Designing a Minibinder Against a Bacterial Clp Protease Subunit

The target is the ATP-dependent Clp protease proteolytic subunit from Pseudomonadaceae.

Target sequence: MRRSNVAKRLSAGALALLAAGCLTEASAEMTVIRGEGSAASTDTASVYFNSGINDRSVSSLLAALSDIALKYPATKNVNLYLNSPGGSMEAGYVAYEFIRHYPLHINTIDAAATDSSATMIYCAAEDRYAAPLASFLLHPAAAAIAVNGYMKPDQAKQAFEDVERENLKFREIYKGCLKLTPEELTTLLSSESNRRRLGYDAAKDIGLITRTPDQLPRGIDRATYLVSDGGSR

Starting binder, 74 residues: MEDIDDIVVSDPELEKALKEFLRKHADDDDVTIFDFIRFLPEHLKNASVESRERAFDYVLEFQRRRRGLREIEA

Predicted structure:
Amino acid sequence: MRRSNVAKRLSAGALALLAAGCLTEASAEMTVIRGEGSAASTDTASVYFNSGINDRSVSSLLAALSDIALKYPATKNVNLYLNSPGGSMEAGYVAYEFIRHYPLHINTIDAAATDSSATMIYCAAEDRYAAPLASFLLHPAAAAIAVNGYMKPDQAKQAFEDVERENLKFREIYKGCLKLTPEELTTLLSSESNRRRLGYDAAKDIGLITRTPDQLPRGIDRATYLVSDGGSR
Amino acid sequence: MEDIDDIVVSDPELEKALKEFLRKHADDDDVTIFDFIRFLPEHLKNASVESRERAFDYVLEFQRRRRGLREIEA
């Protein structure tokens, strides 16, 4: 009885290498394209934020925005394009506060998806835009759960209180950004089952989108900054 | 970041200012990146964007470690 041992077996080592390569999260990277001197009177600079939210991607975002303010202080409009699944609440809040106090006029644009903690960044600007097919996700914060850990009653209570403290950031930001009642905000932030996935019209109806597409200032950018994770460099 | 002396930023003036800031606030549990930004506006002007990005990485890490915050995501 002859059986080939050349079975379709991916060795654990070879599969682990491929999986490690595929499972290794790329860090956010920033690419800068500087325009030569502008002949046009319309002065814009653009930042594309195509990343999850963490300390690294927020450092890149803040570096891009501060580079614009330092090198191009006469820029009339800074356009921040968002495509982000969200991430860290603490890092997202840092970005929100930075943008709230930004010295130049800034517009936020949902270019594809603006989800979760990325909605804090979006809400930091008064002039808010979206692509016609873009979407938003509004839902509560969550604590990371250790896979191999045990949780005592006091640790569970502390985790809940930490999550509730972070949801107060959402509540305060959404209070100024959305046309939702206090009761609607409480419902939204109390359970994942009450999450809202919004298209353009629904987001505009609740005040999340504040501008129409024809109002977006356009022109030749003084500089373009790309903050991106994934396989791109 | 366990030792401020081990910090490396490619712009020497920014590295020096960053280390000075972190030493000044070594016992300040409430320090934020906004305190750093206020501390450093003139020095940021002279640094590359990559050096400023690196400095912000250090400050955000320092802030997070001092506050001991649980990782919360959304």

The structures and binding effects discussed here are all computed predictions; none has been measured.

Should I prioritize I to Q at position 37, D to V at position 57 and L to T at position 69 when choosing which binders to make? In the starting design, I37 sits on helix 2 against the target's F98. D57, on helix 4, hydrogen-bonds to the target's S59 through both backbone and side chain. L69, in the closing loop, only grazes E90.

Prediction: No, deprioritize this step; binding falls. Q37 stays on F98 and V57 keeps the backbone bond while resting on R56 and S59, but T69 touches nothing steadily. A likely reason is that valine cannot replace aspartate's side-chain hydrogen bond. The starting design remains the working design.

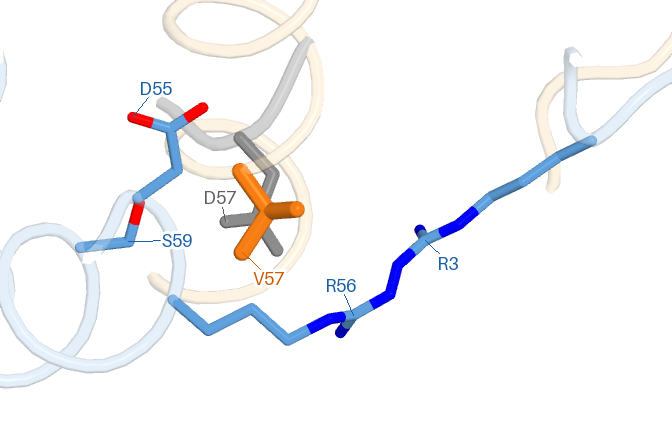
D57V, with the old side chain gray, the new one orange and the target's R3, D55, R56 and S59 blue. These views use one predicted model apiece and draw its polar contacts as dashes; a bond that most other predictions lack is treated as absent in the text.

Is binding to the target preserved, improved or reduced following E to D at position 13, V to P at position 49 and R to M at position 52? E13, on helix 1, has no steady contact. V49, at the start of helix 4, lies against the target's M30, A63 and D67. R52, one turn on, pairs with D67 but sits near the like-charged K71.

Prediction: Improved. P49 keeps M30 and D67, M52 merely brushes A63 and S66, and D13 still touches nothing. Nearby, the binder's E53 gains a salt bridge with the target's R56. Relief from the R52–K71 repulsion may contribute, though the three substitutions are not separated. All three enter the working design.

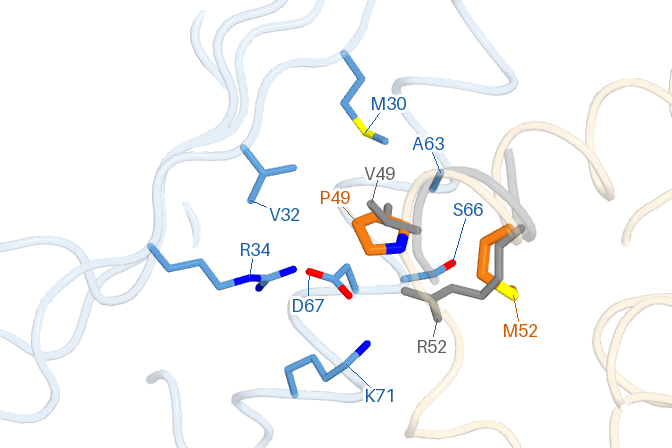
V49P and R52M beside the target's M30, V32, R34, A63, S66, D67 and K71.

Could F to H at position 34, R to L at position 70 and E to Y at position 71 weaken the interaction with the target? F34, on helix 2, covers V94, E97 and F98. In the closing loop, R70 forms a salt bridge with D162 and E71 hydrogen-bonds to S88.

Prediction: Yes, this step likely weakens it. H34 bonds to the backbone of F98 and also meets H101. Y71 gains contact with A143, A159 and D162, but L70 loses its hold entirely. Leucine has no charge to offer D162, which probably costs more than the tyrosine returns. The working design stands.

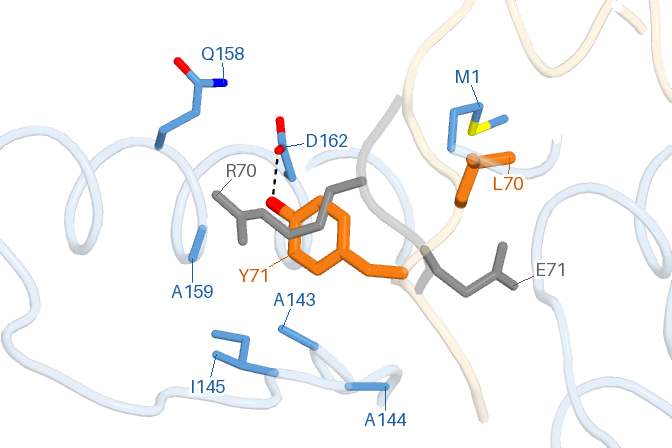
E71Y and R70L beside the target's M1, A143, A144, I145, Q158, A159 and D162.

Should I prioritize E to A at position 53, R to E at position 70 and A to R at position 74? E53 pairs with the target's R56 and hydrogen-bonds to S60. R70 pairs with D162. A74, the binder's final residue, bonds through its backbone to G87 and S117 and nestles against M89, A141 and F170.

Prediction: No, deprioritize them; binding falls by a large margin. A53 only skims the surface, while E70 and R74 find no steady partner. Two charge pairs vanish, and E70 brings a negative charge where the target already has one, a plausible cause. The working design is unchanged.

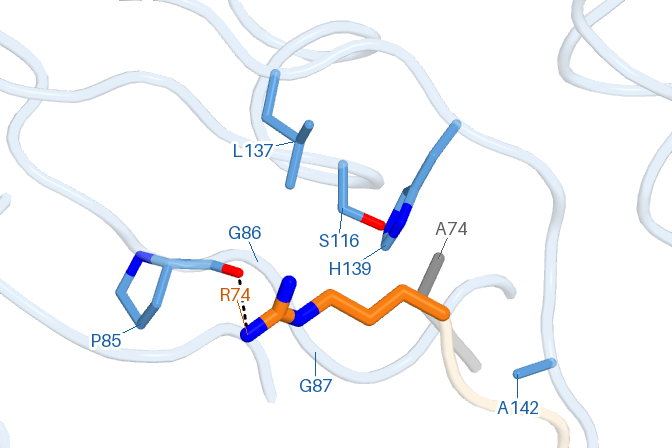
A74R beside the target's P85, G86, G87, S116, L137, H139 and A142.

Is binding preserved, improved or reduced following N to A at position 46, P to V at position 49 and L to Y at position 60? N46, on helix 3, lightly touches K71. P49 rests on M30 and D67. L60, on helix 4, covers D55 and V94.

Prediction: Reduced, and greatly. A46 changes little and V49 even regains A63, but Y60 keeps D55 and loses V94. Tyrosine's polar hydroxyl may suit V94 poorly, though these modest changes do not explain so large a drop. The working design keeps all three original residues.

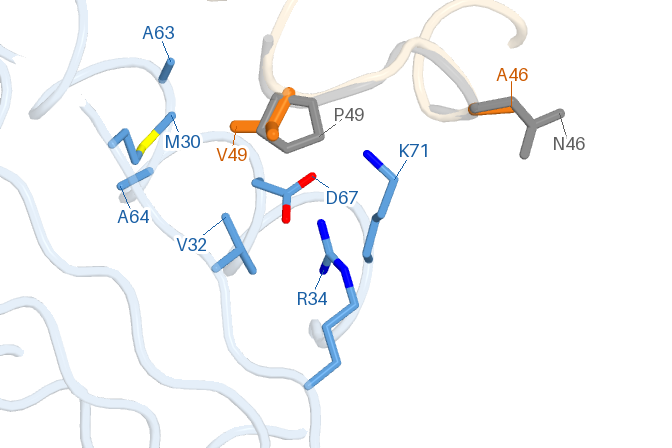
P49V and N46A beside the target's M30, V32, R34, A63, A64, D67 and K71.

Could E to D at position 53, R to I at position 67 and E to L at position 71 weaken the interaction? E53 pairs with R56, R67 on helix 4 pairs with the target's E90, and E71 hydrogen-bonds to S88.

Prediction: Yes, this step likely weakens it severely. The model cannot place the complex reliably, so new contacts cannot be read. Isoleucine cannot pair with E90, which may be part of the problem. The working design stays put.

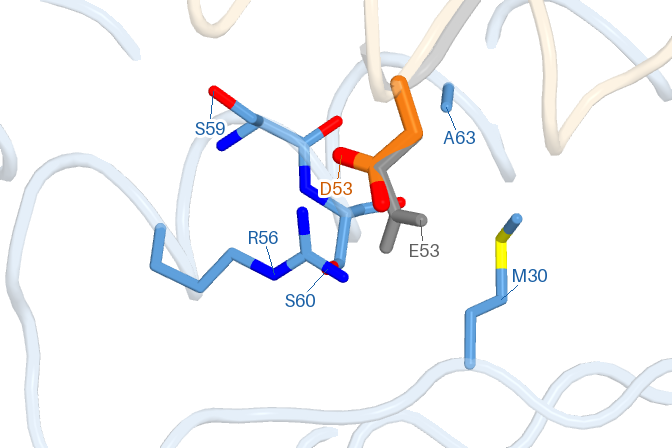
E53D, laid onto the earlier design's pose, beside the target's M30, R56, S59, S60 and A63.

Should I prioritize E to G at position 50, F to I at position 56 and L to R at position 69? E50, on helix 4, brushes M30 and V32. F56, on the same helix, fills against S59, L62 and A63. L69 has no steady contact.

Prediction: No, deprioritize them; binding falls sharply. I56 keeps all three neighbors, and G50 still grazes M30. R69, however, now sits near the target's K169, and that like-charge clash is one likely cost. The working design is retained.

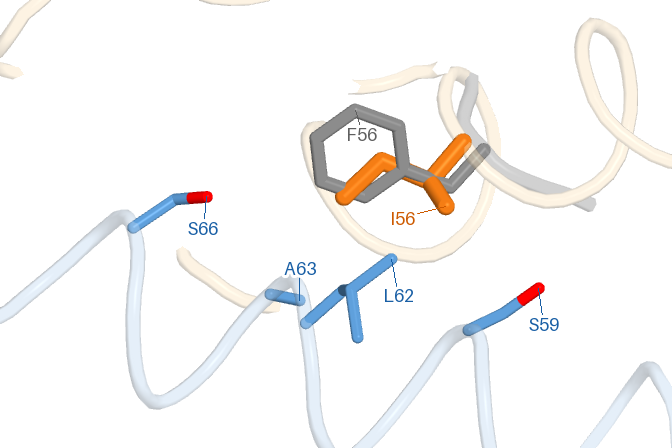
F56I beside the target's S59, L62, A63 and S66.

Is binding preserved, improved or reduced following I to F at position 72, E to S at position 73 and A to T at position 74? I72 lies against M89, A143, D162, V163 and E166. E73 rests on G87, and A74 makes its backbone bonds to G87 and S117.

Prediction: Reduced, by a wide margin. F72 holds the same neighbors, and S73 keeps its backbone bond to A142 but leaves G87. T74 shifts to S116 and H139, losing its backbone bonds. The terminal position probably has little room for anything larger than alanine. The working design does not change.

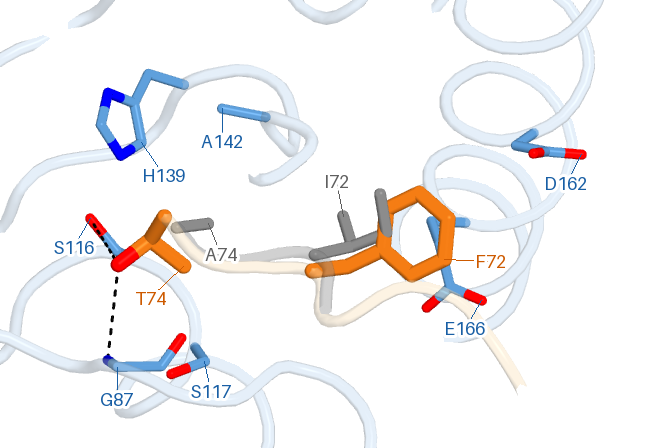
I72F and A74T beside the target's G87, S116, S117, H139, A142, D162 and E166.

Could F to E at position 34, S to E at position 48 and Q to R at position 63 weaken the interaction? F34 covers V94, E97 and F98. S48, in the loop before helix 4, touches nothing steadily. Q63, on helix 4, skims E90 and V94.

Prediction: Unlikely; this step should strengthen it. E34 hydrogen-bonds to the backbone of F98, E48 brushes R34 and K71, and R63 forms a salt bridge with E90 while covering V94. That opposite-charge pair is a plausible source of the gain, though no substitution is tested alone. All three join the working design.

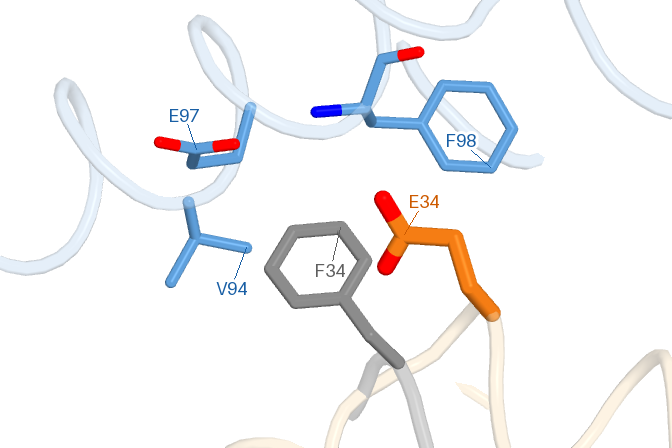
F34E beside the target's V94, E97 and F98.

Should I prioritize E to F at position 34, F to V at position 56 and D to G at position 57? E34 bonds to the backbone of F98. F56 now reaches S59, L62, A63 and S66. D57 pairs with R56 and bonds to S59.

Prediction: No, deprioritize them; binding falls steeply. F34 meets F98 and H101, V56 keeps only S59, and G57 barely grazes S59. Valine is probably too small to fill phenylalanine's place. The working design holds.

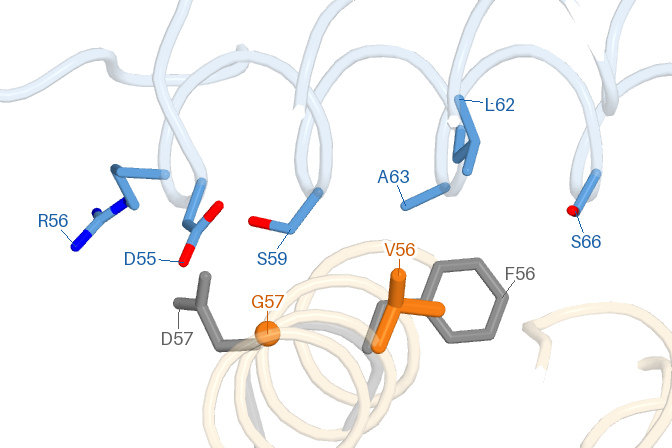
F56V and D57G beside the target's D55, R56, S59, L62, A63 and S66.

Is binding preserved, improved or reduced following E to D at position 34, L to F at position 60 and R to Q at position 63? E34 bonds to F98, L60 covers D55, V58 and V94, and R63 pairs with E90.

Prediction: Reduced, and heavily. F60 keeps its neighbors, but D34 and Q63 have no steady contact. Aspartate is likely too short to reach F98, and glutamine has no charge for E90. The working design remains.

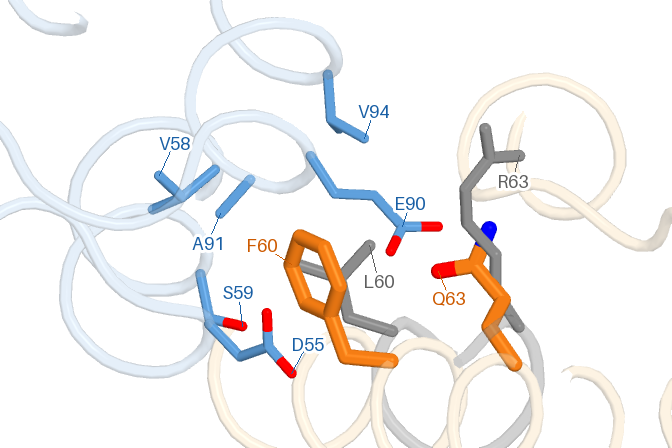
L60F and R63Q beside the target's D55, V58, S59, E90, A91 and V94.

Could E to D at position 50, E to Q at position 53 and L to K at position 60 weaken the interaction? E50 skims M30 and V32, E53 pairs with R56, and L60 covers V58 and V94 beside D55.

Prediction: Yes, this step likely weakens it badly. No reliable placement emerges, so the new contacts are unknown. Neutral glutamine cannot form the salt bridge to R56, a possible factor. The working design is kept.

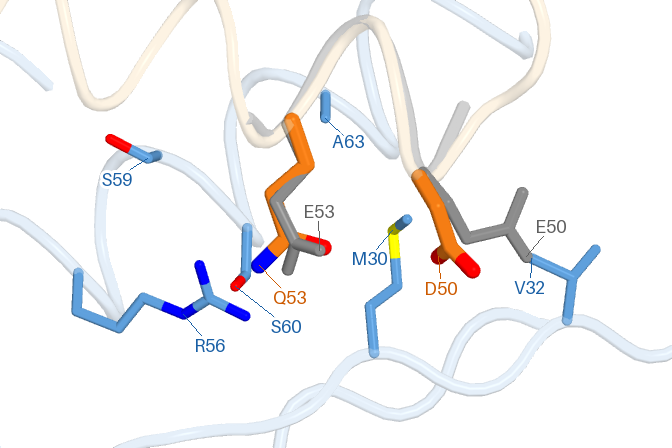
E53Q and E50D, laid onto the earlier design's pose, beside the target's M30, V32, R56, S59, S60 and A63.

Should I prioritize I to V at position 37, K to N at position 45 and F to L at position 56? I37 rests on F98, K45 on helix 3 lies along L70, and F56 fills against S59, L62, A63 and S66.

Prediction: No, deprioritize them; binding falls far. V37 and N45 only skim the target, and L56 gives up S66. All three replacements are smaller, which probably thins the contact. The working design is untouched.

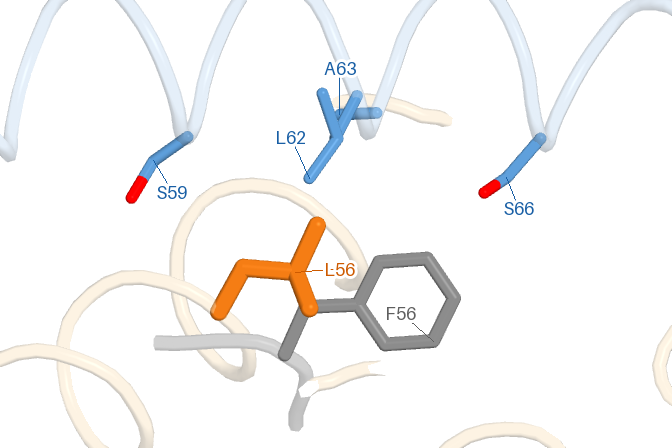
F56L beside the target's S59, L62, A63 and S66.

Is binding preserved, improved or reduced following F to S at position 56, R to K at position 63 and R to K at position 67? F56 holds its four neighbors, while R63 and R67 both pair with E90.

Prediction: Reduced, drastically. The complex has no dependable predicted placement. Both lysines keep the positive charge, so the small, polar serine is a likelier culprit, though that is not isolated. The working design stays.

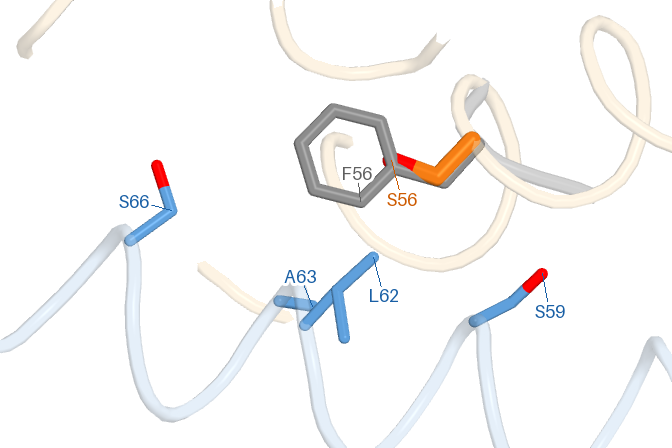
F56S, laid onto the earlier design's pose, beside the target's S59, L62, A63 and S66.

Could A to N at position 47, E to Y at position 48 and I to Y at position 72 weaken the interaction? A47, in the loop before helix 4, bonds through its backbone to K71. E48 brushes R34 and K71. I72 lies against M89, A142, A143, D162, V163 and E166.

Prediction: Yes, this step likely weakens it greatly. N47 keeps its bond and Y48 still grazes K71. Y72 gains a hydrogen bond to D162 but loses A142, and elsewhere E34 drops its bond to F98. These contacts do not account for the size of the fall. The working design persists.

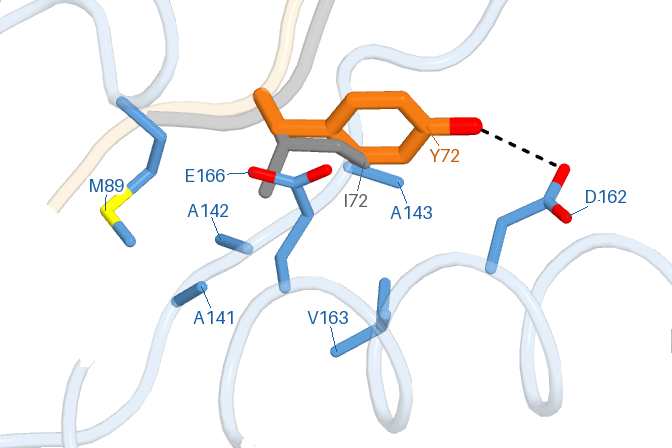
I72Y beside the target's M89, A141, A142, A143, D162, V163 and E166.

Should I prioritize I to N at position 37, E to D at position 53 and F to M at position 56? I37 rests on F98, E53 pairs with R56, and F56 fills against S59, L62, A63 and S66.

Prediction: No, deprioritize them; binding falls dramatically. The predicted placement is too uncertain to show new contacts. Polar asparagine is probably a poor match for F98. The working design is preserved.

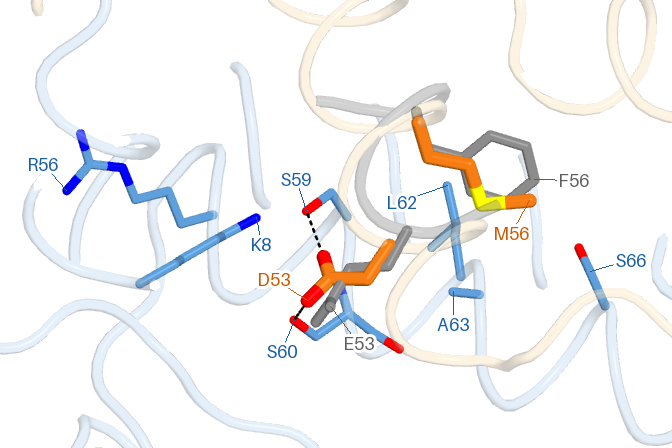
E53D and F56M beside the target's K8, R56, S59, S60, L62, A63 and S66.

Is binding preserved, improved or reduced following E to R at position 34, E to K at position 53 and F to R at position 56? E34 bonds to F98, E53 pairs with R56, and F56 sits in its greasy contact with L62 and A63.

Prediction: Reduced, very strongly. Again the model offers no trustworthy arrangement. K53 would set positive against positive at R56, a likely contributor. The working design is unaltered.

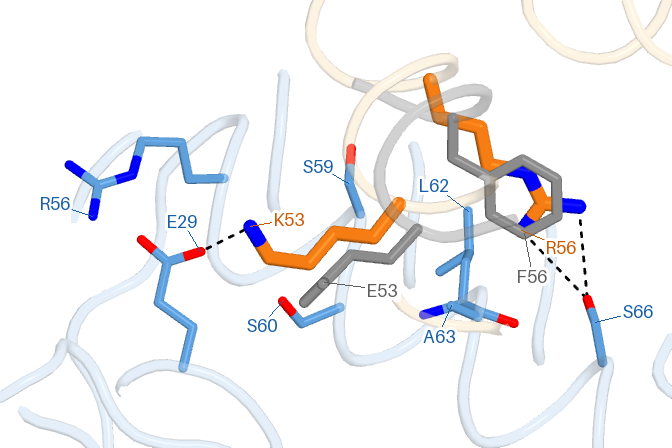
E53K and F56R beside the target's E29, R56, S59, S60, L62, A63 and S66.

The overall best is therefore the working design carrying E13D, V49P, R52M, F34E, S48E and Q63R, predicted to bind far better than the starting design.

Final binder: MEDIDDIVVSDPDLEKALKEFLRKHADDDDVTIEDFIRFLPEHLKNAEPESMERAFDYVLEFRRRRRGLREIEA

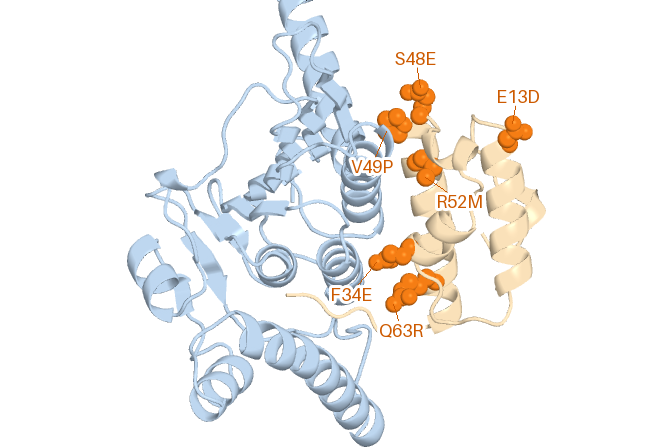
The whole final complex, target pale blue and binder pale orange, with side chains that differ from the start as orange spheres.

What does this target want from a binder? The predictions favor a large aromatic at position 56, against L62 and A63: I, V, L, S, M and R all appear only in steps that fall far. They favor glutamate at 53, facing R56, where A, D, Q and K fare likewise. Aspartate at 57 suits R56 and S59, and arginines at 63, 67 and 70 suit E90 and D162. Leucine at 60 and isoleucine at 37 and 72 supply greasy contact, and alanine at 74 keeps the chain's end small. At 34, glutamate is favored over the F, H, D and R tried. Because substitutions always came in threes, each of these preferences is suggested, not proven. What to avoid is clearer in principle: uncharged or like-charged residues opposite R56, E90 and D162, shrunken or polar side chains at 56, and bulk at 74.